# Designing a minibinder against a Desulfurivibrio flavodoxin

The target is flavodoxin from Desulfurivibrio.

Target sequence: MPSAPVRVLVLFYSYSGQSSVLIRRLVAGLSDEGVEVCQERLQPRQLLRFPLGSVVKTIWLMIITFFRTRFAIQPLAVSDDDPFDLVVLAGPTWSWSPSGPVLTLLDQHPGLFRQRPVLAVISCRGYWRAHWRYLRKRLTGLGADPFGPLVFSHPQREPWRTIGVFLKVAGMAPERSSSLFSRLYPRFGHTRQQCDEAYALGRQLATRLKSGVGAEKVRDFKCLP

Starting minibinder: QSFFDFLSSEPPLESGVIVIAYVLYEAFGGKDTDKIIEFMAKYKDLDDEEIEFLKKLFEFFKQ

Here is the predicted structure of the unmutated complex.
């Protein structure tokens, strides 16, 4: 007897592009196990470029994110009535909180989460606990069943990240050979490792969903280091 | 160097707590850091580990 395919909605916001790569790997793992994945990237109506290119604008943005400022998003293609067995909500930590676009999503589209299991995926530099506490409260208040989270920490270390950002902002990096740039930026095999882990987790998630053992088995996912 | 790290961090929005802490620290003339921590902890519903981070951060600011 063929069963109906499992359907997963992936709602994600990626400011810097790094979490988009990890989300694509997670989705690939789900899809390779036969899960039907519907992806919705949250698009702010006003473009938030990275890097911002202004120290004053950067400082201001950092201040207002502490206060959980909402950022308007473009309309979604998905409807509250679309059937999904799981919702995956992914985004970065902004000042120990969910990102503005995710907060707007929760305000404007609560029906997407009502009475559904919701896997949280958090990208952060290590300050994820306050983000998760707030997000869990918000999702529970919407009638969702939040679980996880899956946490992806940034793999790059200071000061190499700072030096690279400074060189890019100053416009100096394109004049150097890629081998010189590579010597200034230590190799990070952990980026490939995180992508492989995201893929493996996608496959594990799909297998648990297909087994029909229920949401409680899916909720056993561990926080990534 | 560390202030440059703060301003250049990717994504910059994870650093908003540090910026707010510094702005409040300077606004109060380096005084009443206990009250600043209490405000931030209440507003963000912080646990003890995050509160300890803020204490260490304000000690760093005093250097």
């Amino acid at each position: 007897m063929p069963s109906a395919p499992v359907r997963v909605l992936v709602l994600f916001y990626s400011y810097s592009g790094q979490s988009s790569v990890l989300i694509r790997r997670l989705v690939a793992g789900l899809s390779d196990e036969g899960v039907e994945v519907c992806q919705e990237r949250l698009q702010p109506r006003q473009l938030l470029r990275f890097p911002l290119g202004s120290v004053v604008k950067t400082i201001w943005l950092m201040i207002i994110t502490f206060f959980r400022t909402r950022f308007a998003i473009q309309p979604l293609a998905v409807s509250d009535d679309d059937p999904f067995d799981l919702v995956v909500l992914a985004g970065p930590t902004w000042s120990w909180s969910p990102s503005g676009p995710v907060l707007t999503l929760l305000d404007q589209h609560p029906g997407l989460f009502r009475q559904r299991p919701v896997l949280a995926v958090i990208s952060c530099r290590g300050y994820w606990r306050a983000h998760w506490r707030y997000l869990r409260k918000r999702l529970t208040g919407l009638g969702a069943d939040p679980f996880g989270p899956l946490v992806f920490s940034h793999p790059q270390r200071e000061p190499w990240r700072t030096i690279g950002v400074f060189l890019k902002v100053a416009g100096m990096a394109p004049e150097r050979s890629s081998s010189l740039f590579s010597r200034l930026y230590p190799r990070f095999g952990h980026t490939r490792q995180q992508c492989d882990e995201a893929y493996a987790l996608g496959r594990q998630l799909a297998t648990r969903l297909k087994s029909g053992v229920g949401a409680e088995k899916v909720r056993d996912f561990k926080c990534l280091p | 160097q560390s202030f440059f790290d703060f301003l250049s961090s990717e994504p910059p929005l994870e650093s908003g707590v540090i910026v707010i802490a510094y702005v409040l620290y300077e606004a109060f003339g380096g005084k009443d850091t206990d009250k600043i921590i209490e405000f931030m902890a209440k507003y963000k519903d912080l646990d003890d580990e995050e509160i300890e981070f803020l204490k260490k951060l304000f000690e760093f600011f005093k250097q």

Every structure and binding outcome here comes from a computer prediction, and none has been measured.

## The surface around the target's Phe66 and Trp96

What happens with L7E/Y43V/E50R? The binder's Leu7 has no steady contact, Tyr43 rests on the target's Phe66 and Phe67, and Glu50 lies against target Trp96, hydrogen-bonds to the Ala130 backbone and forms a salt bridge with Arg133. The variant is predicted to be severely damaging, and the model cannot place it reliably. An arginine facing the target's Arg133 could be repelled, and valine offers less surface than tyrosine, but neither swap is tested alone.

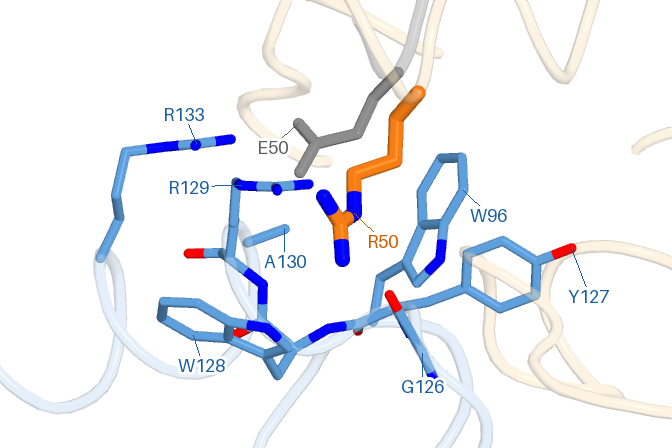
E50R laid onto the earlier pose near target Trp96, Ala130 and Arg133, with the old side chain gray, the new one orange and target residues blue. Each close-up shows one of several predicted models, with close polar atoms joined by dashes; the text follows the consensus of the predictions, so the two can differ.

How does V19I/I20L/L46K fare? In the binder's second helix, Val19 touches target Ile59 and Met62, and Ile20 touches Ile63 and Phe66, while loop residue Leu46 leans on target Trp96. The combination is predicted to be tolerated, with no gain, so the starting design stays. Ile19 now meets target Met62 and Ile63, and Leu20 meets Phe66 and Phe67, apparently trading one hydrophobic fit for another. Lys46 makes no lasting contact, but the binder's Lys44 picks up target Trp96.

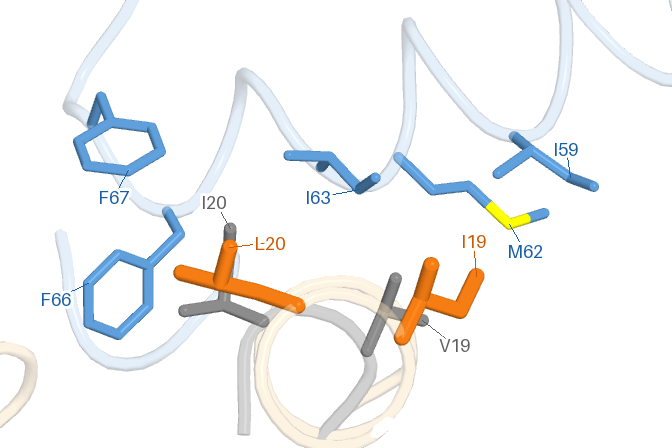
I20L and V19I beside target Ile59, Met62, Ile63, Phe66 and Phe67.

What does D47F do? The binder's Asp47, in the loop before helix 4, sits against the target's Arg133 and pairs with its charge. By the model, this variant is far less likely to bind, and it has no dependable pose. The probable cause is that a bulky, neutral ring cannot replace a salt bridge in this arginine-rich patch.

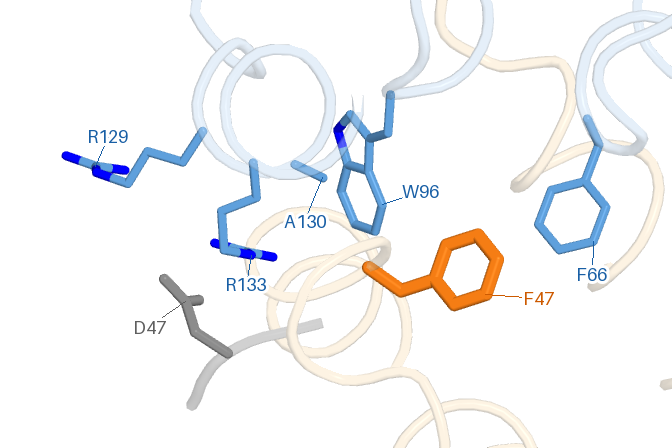
D47F laid onto the earlier pose, near target Arg129, Ala130 and Arg133.

And L46Q, next door? The binder's Leu46 covers part of target Trp96. The swap is predicted to be damaging, and the binder's placement becomes uncertain. A polar amide may suit the tryptophan ring less well than leucine does. Lost contact cannot be the whole story, though, since the Lys46 variant holds up, perhaps with help from its other changes.

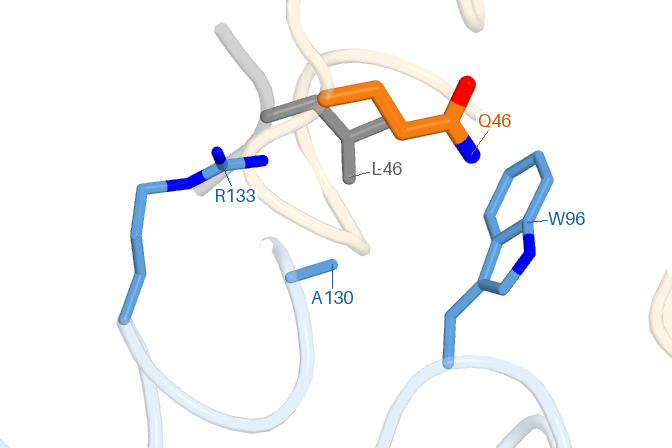
L46Q beside target Trp96, Ala130 and Arg133.

What comes of E10F/E14Q/K44I? The binder's Glu10 only grazes target Arg125, while Glu14 lies against Thr93, Cys124 and Arg125 and bonds to that arginine's backbone. Binder Lys44 rests on target Phe66 and hydrogen-bonds to Ser97 and the backbones of Phe66 and Ser95, despite the like charge of nearby Arg68. The model finds this variant less likely to bind and settles on no clear pose. Isoleucine cannot make the lysine's side-chain hydrogen bonds, which is one plausible cost among these swaps.

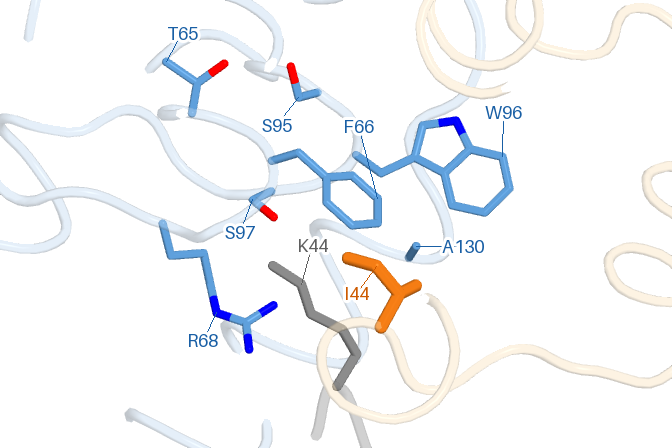
K44I among target Phe66, Arg68, Ser95 and Ser97.

## The binder's first loop and the edges of the interface

What changes with P11Y? Pro11, in the loop after the binder's first helix, has no regular partner on the target. The swap is predicted to be advantageous, and this becomes the best design so far. Tyr11 reaches the target's Arg125, His154 and Phe188. The pose shifts too, bringing binder Phe6 onto target Phe166 and Phe188, and binder Leu13 onto target Met62. The gain seems to come from a wider packing surface, only part of it supplied by the new ring.

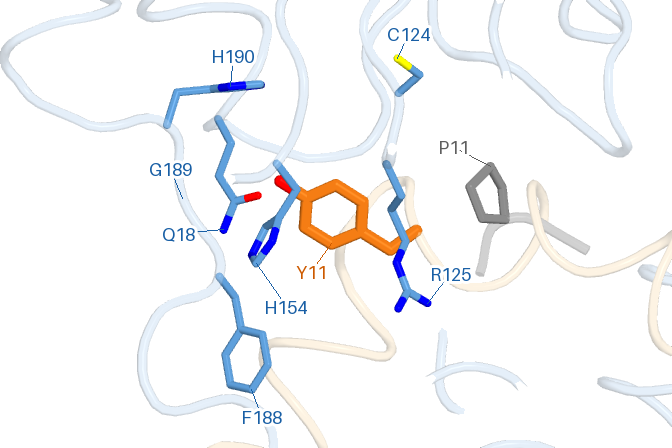
P11Y with target Arg125, His154 and Phe188.

With Tyr11 in place, how does S2D/L46Y/F60M do? The binder's Ser2 brushes target Phe181 and Ser182, Leu46 touches Trp96, and Phe60 in helix 4 touches Trp160 and Gly164. The result is less likely to bind, by the model. Asp2 sits against target Phe181, Tyr46 keeps Trp96, and Met60 reaches Trp160, Ile163 and Leu167. Meanwhile the binder's Val17 and Phe39 both lose target Phe66, so looser packing there may outweigh the new contacts.

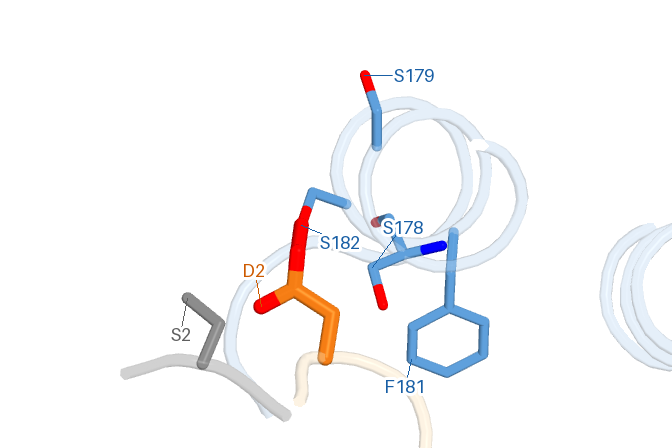
S2D near target Phe181 and Ser182, with the old binder laid onto the new pose.

What about L7F/E14D/E50Q? Binder Leu7 now touches target Pro51. Glu14 lies along the target's Thr93, Cys124, Arg125 and Tyr127, bonding to the backbones of the last two, and Glu50 has its contacts with Trp96, Ala130 and Arg133. Together the swaps are predicted to be very damaging. Phe7 moves to target Thr58, and the shorter Asp14 keeps only Thr93 and the Arg125 backbone bond. Gln50 still touches target Trp96 and hydrogen-bonds to Arg133, but without a salt bridge. Lost reach and lost charge could both contribute.

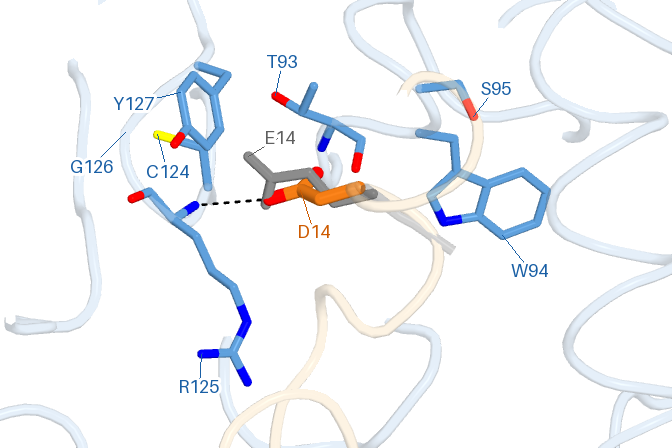
E14D beside target Thr93, Cys124, Arg125 and Tyr127.

Does D34E make a difference? Asp34, in the binder's third helix, has no consistent contact with the target. The swap is predicted to be tolerated, leaving the best design so far unchanged. Glu34 also stays clear of the target and carries the same charge, which probably explains the neutral result.

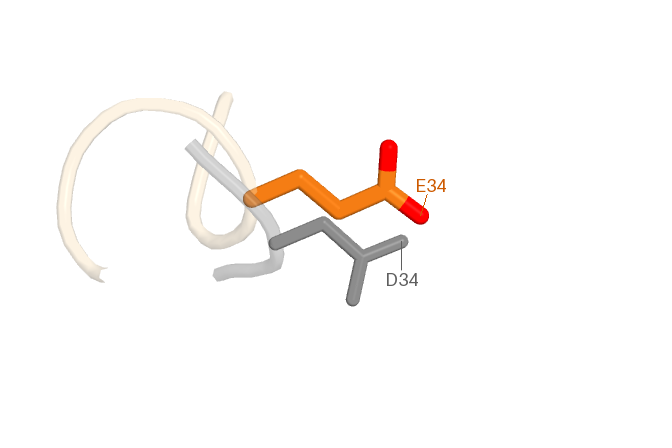
D34E, with no target residue close enough to be drawn.

Where does F3Y/F39E/D47S lead? The binder's Phe3 skims target Val169, Phe39 packs against Phe66, and Asp47 now forms salt bridges with Arg129 and Arg133. The model rates this variant less likely to bind. Tyr3 spreads over target Val169, Ser177, Ser178 and Phe181, but Glu39 leaves Phe66 and Ser47 hardly reaches Arg133. Binder Glu50 also loses its bond to the target's Ala130 backbone. Extra contact at the rim apparently cannot repay these losses, and the result agrees with D47F in suggesting that position 47 needs its charge.

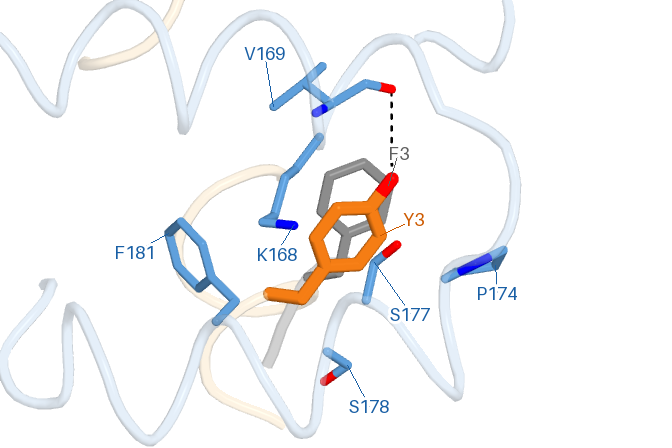
F3Y near target Val169, Ser177, Ser178 and Phe181.

## The binder's second helix against the target's Ile63 and Phe66

What is the effect of I20V on its own? The binder's Ile20 fits against target Ile63 and Phe66. By the model, the variant is more likely to bind, and Val20 joins Tyr11 in the best design so far. Valine keeps both partners, and binder Glu14 gains a backbone-to-backbone hydrogen bond with target Ser95. The smaller side chain may let the helix and the loop before it settle a little differently.

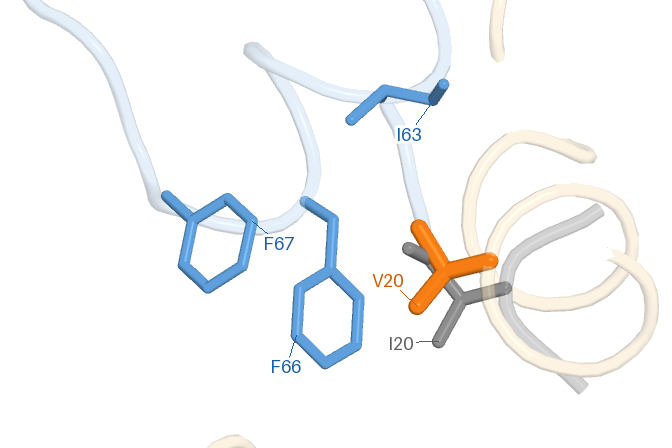
I20V beside target Ile63, Phe66 and Phe67.

How does V20L compare? It replaces the binder valine that touches target Ile63 and Phe66. Leucine is predicted to be tolerated, with no clear advantage, so Val20 stays. Leu20 shifts to the target's Phe66 and Phe67, as it did earlier, and binder Phe39 also gains Phe67. The patch seems to accept more than one hydrophobic arrangement, so a simple rule that smaller is better does not hold.

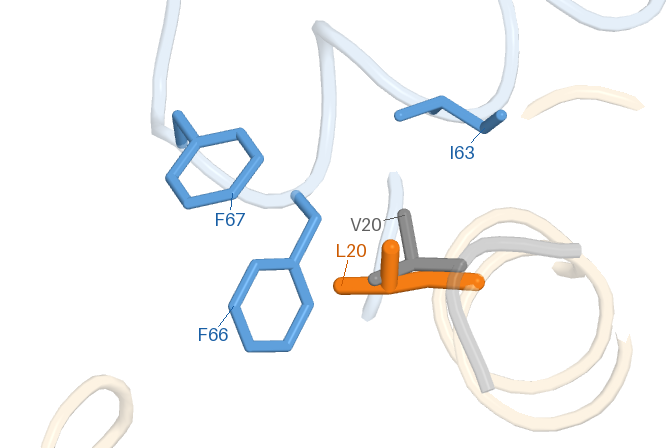
V20L beside target Ile63, Phe66 and Phe67.

## The binder's first loop and positions away from the target

What does P12K/L13A/S15P bring? Binder Pro12 is only just in reach of target Arg125, and Ser15, at the start of helix 2, has no steady contact. Binder Leu13 nestles among target Phe50, Leu61, Met62 and Trp94, with its backbone bonded to Ser95. The set is predicted to be advantageous and is carried forward.

The pose shifts again. Lys12 lies against target Trp96 and Tyr127, with a backbone hydrogen bond to Trp96. The Ala13 backbone bonds to target Thr162, and Pro15 packs against Met62, Thr162 and Phe166. Binder Tyr11 moves from target Arg125 to Gly126 and Tyr127. Proline often suits a helix's first turn, but the gain probably reflects the whole rearranged loop and cannot be assigned to one swap.

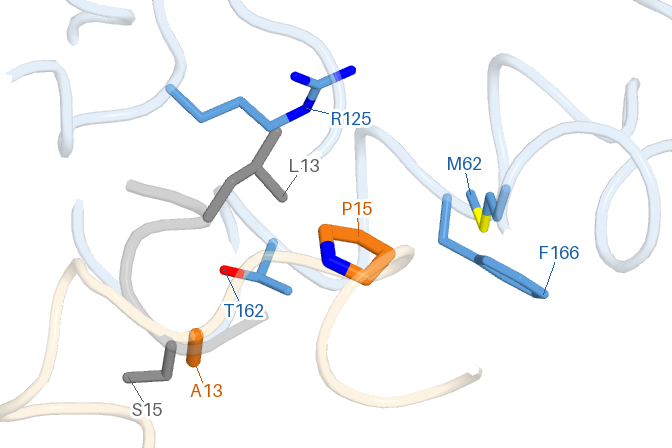
L13A and S15P near target Met62, Arg125, Thr162 and Phe166, with the old binder laid onto the new pose.

Does F58L matter? The binder's Phe58, in helix 4, makes no lasting contact with the target. The variant is about as likely to bind as before, by the model, and is not kept. Leu58 likewise has no target partner, which may be why little changes, although binder Tyr43 loses a hydrogen bond to the target's Phe67 backbone.

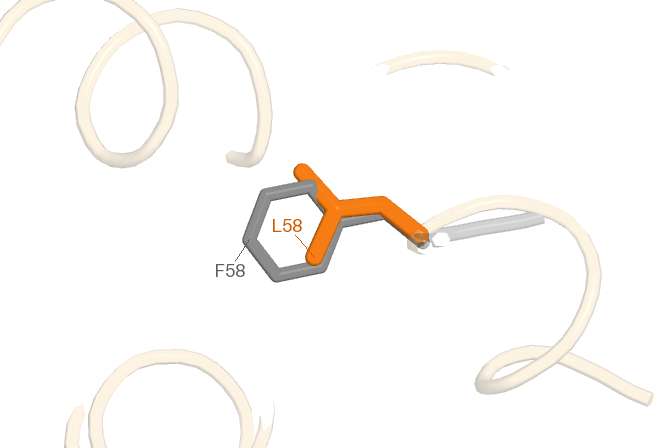
F58L, with no target residue near enough to be drawn.

What follows from Y11P/F28L/D32G? Binder Tyr11 rests on target Gly126 and Tyr127, while Phe28 and Asp32 have no regular target contacts. The model finds this variant more likely to bind, making it the best design so far. The restored Pro11 keeps the tyrosine's partners, and Leu28 and Gly32 stay off the target. Binder Leu7 gains packing and a backbone hydrogen bond with target Trp160, and Asp47 regains its salt bridge to Arg129. The contacts do not reveal which swap is responsible, but the rearranged loop seems no longer to need the tyrosine.

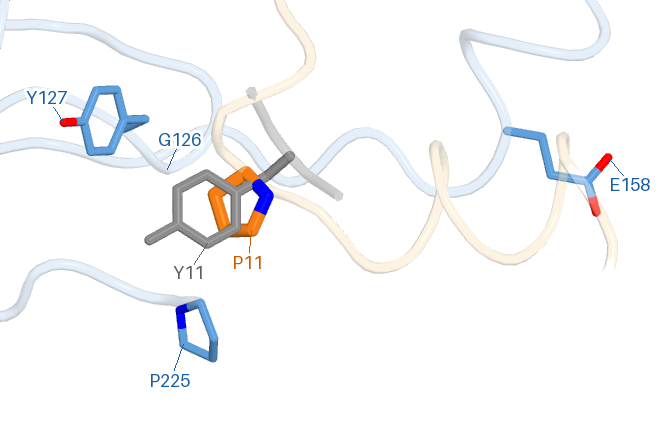
Y11P beside target Gly126 and Tyr127.

## Around the target's Trp160 and Phe66

How does the model treat S8Y/A13L/V20M? Binder Ser8 lightly touches target Arg157 and Trp160, Ala13 now sits on Trp160, and Val20 meets Ile63 and Phe66. The combination is predicted to be highly damaging. Tyr8 finds target Pro159 and Met20 spans Ile63, Phe66 and Phe67, but Leu13 leaves Trp160 and scarcely reaches Arg125. Binder Leu7 loses its bond to target Trp160, and Val17 loses Phe66. With all three side chains enlarged, crowding may be unseating the loop and helix.

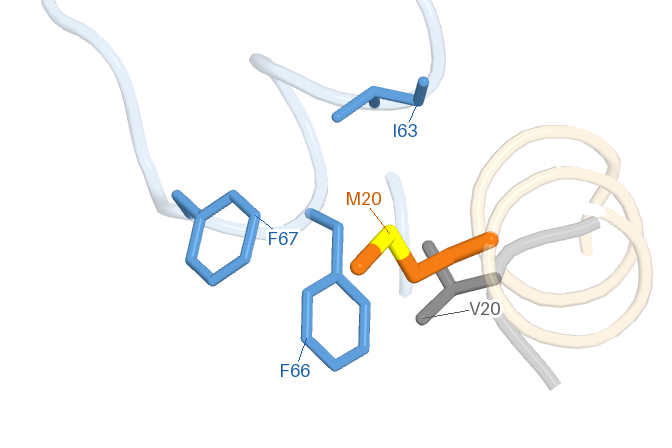
V20M against target Ile63, Phe66 and Phe67.

What happens with V17I/K44L/D45Q? Binder Val17 touches target Phe66, Ser95 and Trp96, and Lys44 hydrogen-bonds to Phe66, Ser95 and Ser97. Binder Asp45 forms a salt bridge with target Lys137 and bonds through its backbone to Arg133. By the model, the variant is less likely to bind. Ile17 keeps its partners, but Leu44 retains only packing on target Phe66, and Gln45 only the backbone bond. The pose shifts, and binder Leu7 leaves target Trp160. The missing hydrogen bonds and salt bridge are likely causes, echoing the variant containing K44I.

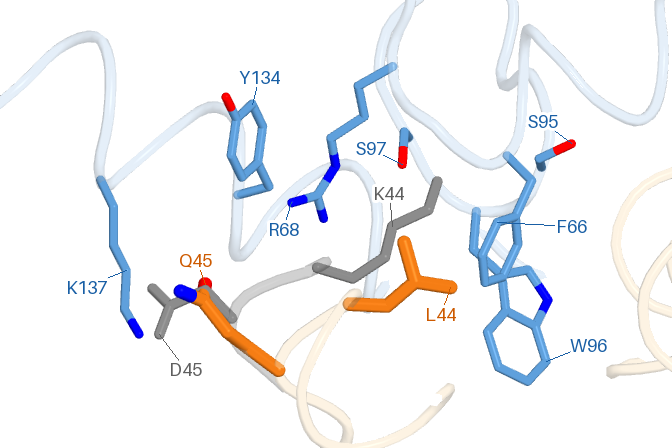
K44L and D45Q near target Phe66, Ser95, Ser97 and Lys137.

## What this target wants from a binder

The best design overall carries P12K/L13A/S15P/I20V/F28L/D32G. By the model, it is far more likely to bind than the starting design, and its interface is predicted with confidence.

Final sequence: QSFFDFLSSEPKAEPGVIVVAYVLYEALGGKGTDKIIEFMAKYKDLDDEEIEFLKKLFEFFKQ

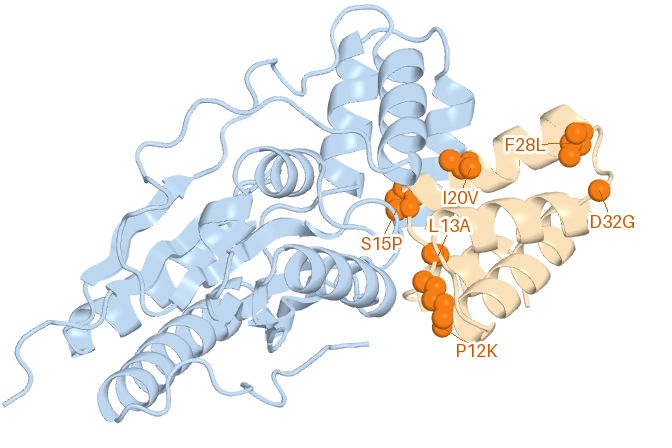
The whole final complex, with the target pale blue, the binder pale orange and side chains that differ from the start as orange spheres.

The predictions favor hydrophobic side chains over the target's Met62, Ile63, Phe66 and Phe67, supplied by binder Pro15, Val17, Val19, Val20, Phe39, Met40 and Tyr43. Valine or leucine suits position 20. Binder Leu46, Phe53 and Leu54 cover target Trp96, while Phe4, Leu7, Ala13 and Pro15 gather around Trp160. In the binder's first loop, Pro11 and Lys12 lie against target Tyr127.

They also favor acids at binder positions 45, 47, 49 and 50, facing the target's Arg129, Arg133 and Lys137, and a lysine at binder position 44 to hydrogen-bond with target Phe66, Ser95 and Ser97.

The clearest swaps to avoid are D47F and L46Q, each predicted to be damaging alone. Combined swaps give less certain warnings against removing the charge at binder position 45 or 50, making position 44 hydrophobic, putting an acid at 39, or enlarging positions 8, 13 and 20 together.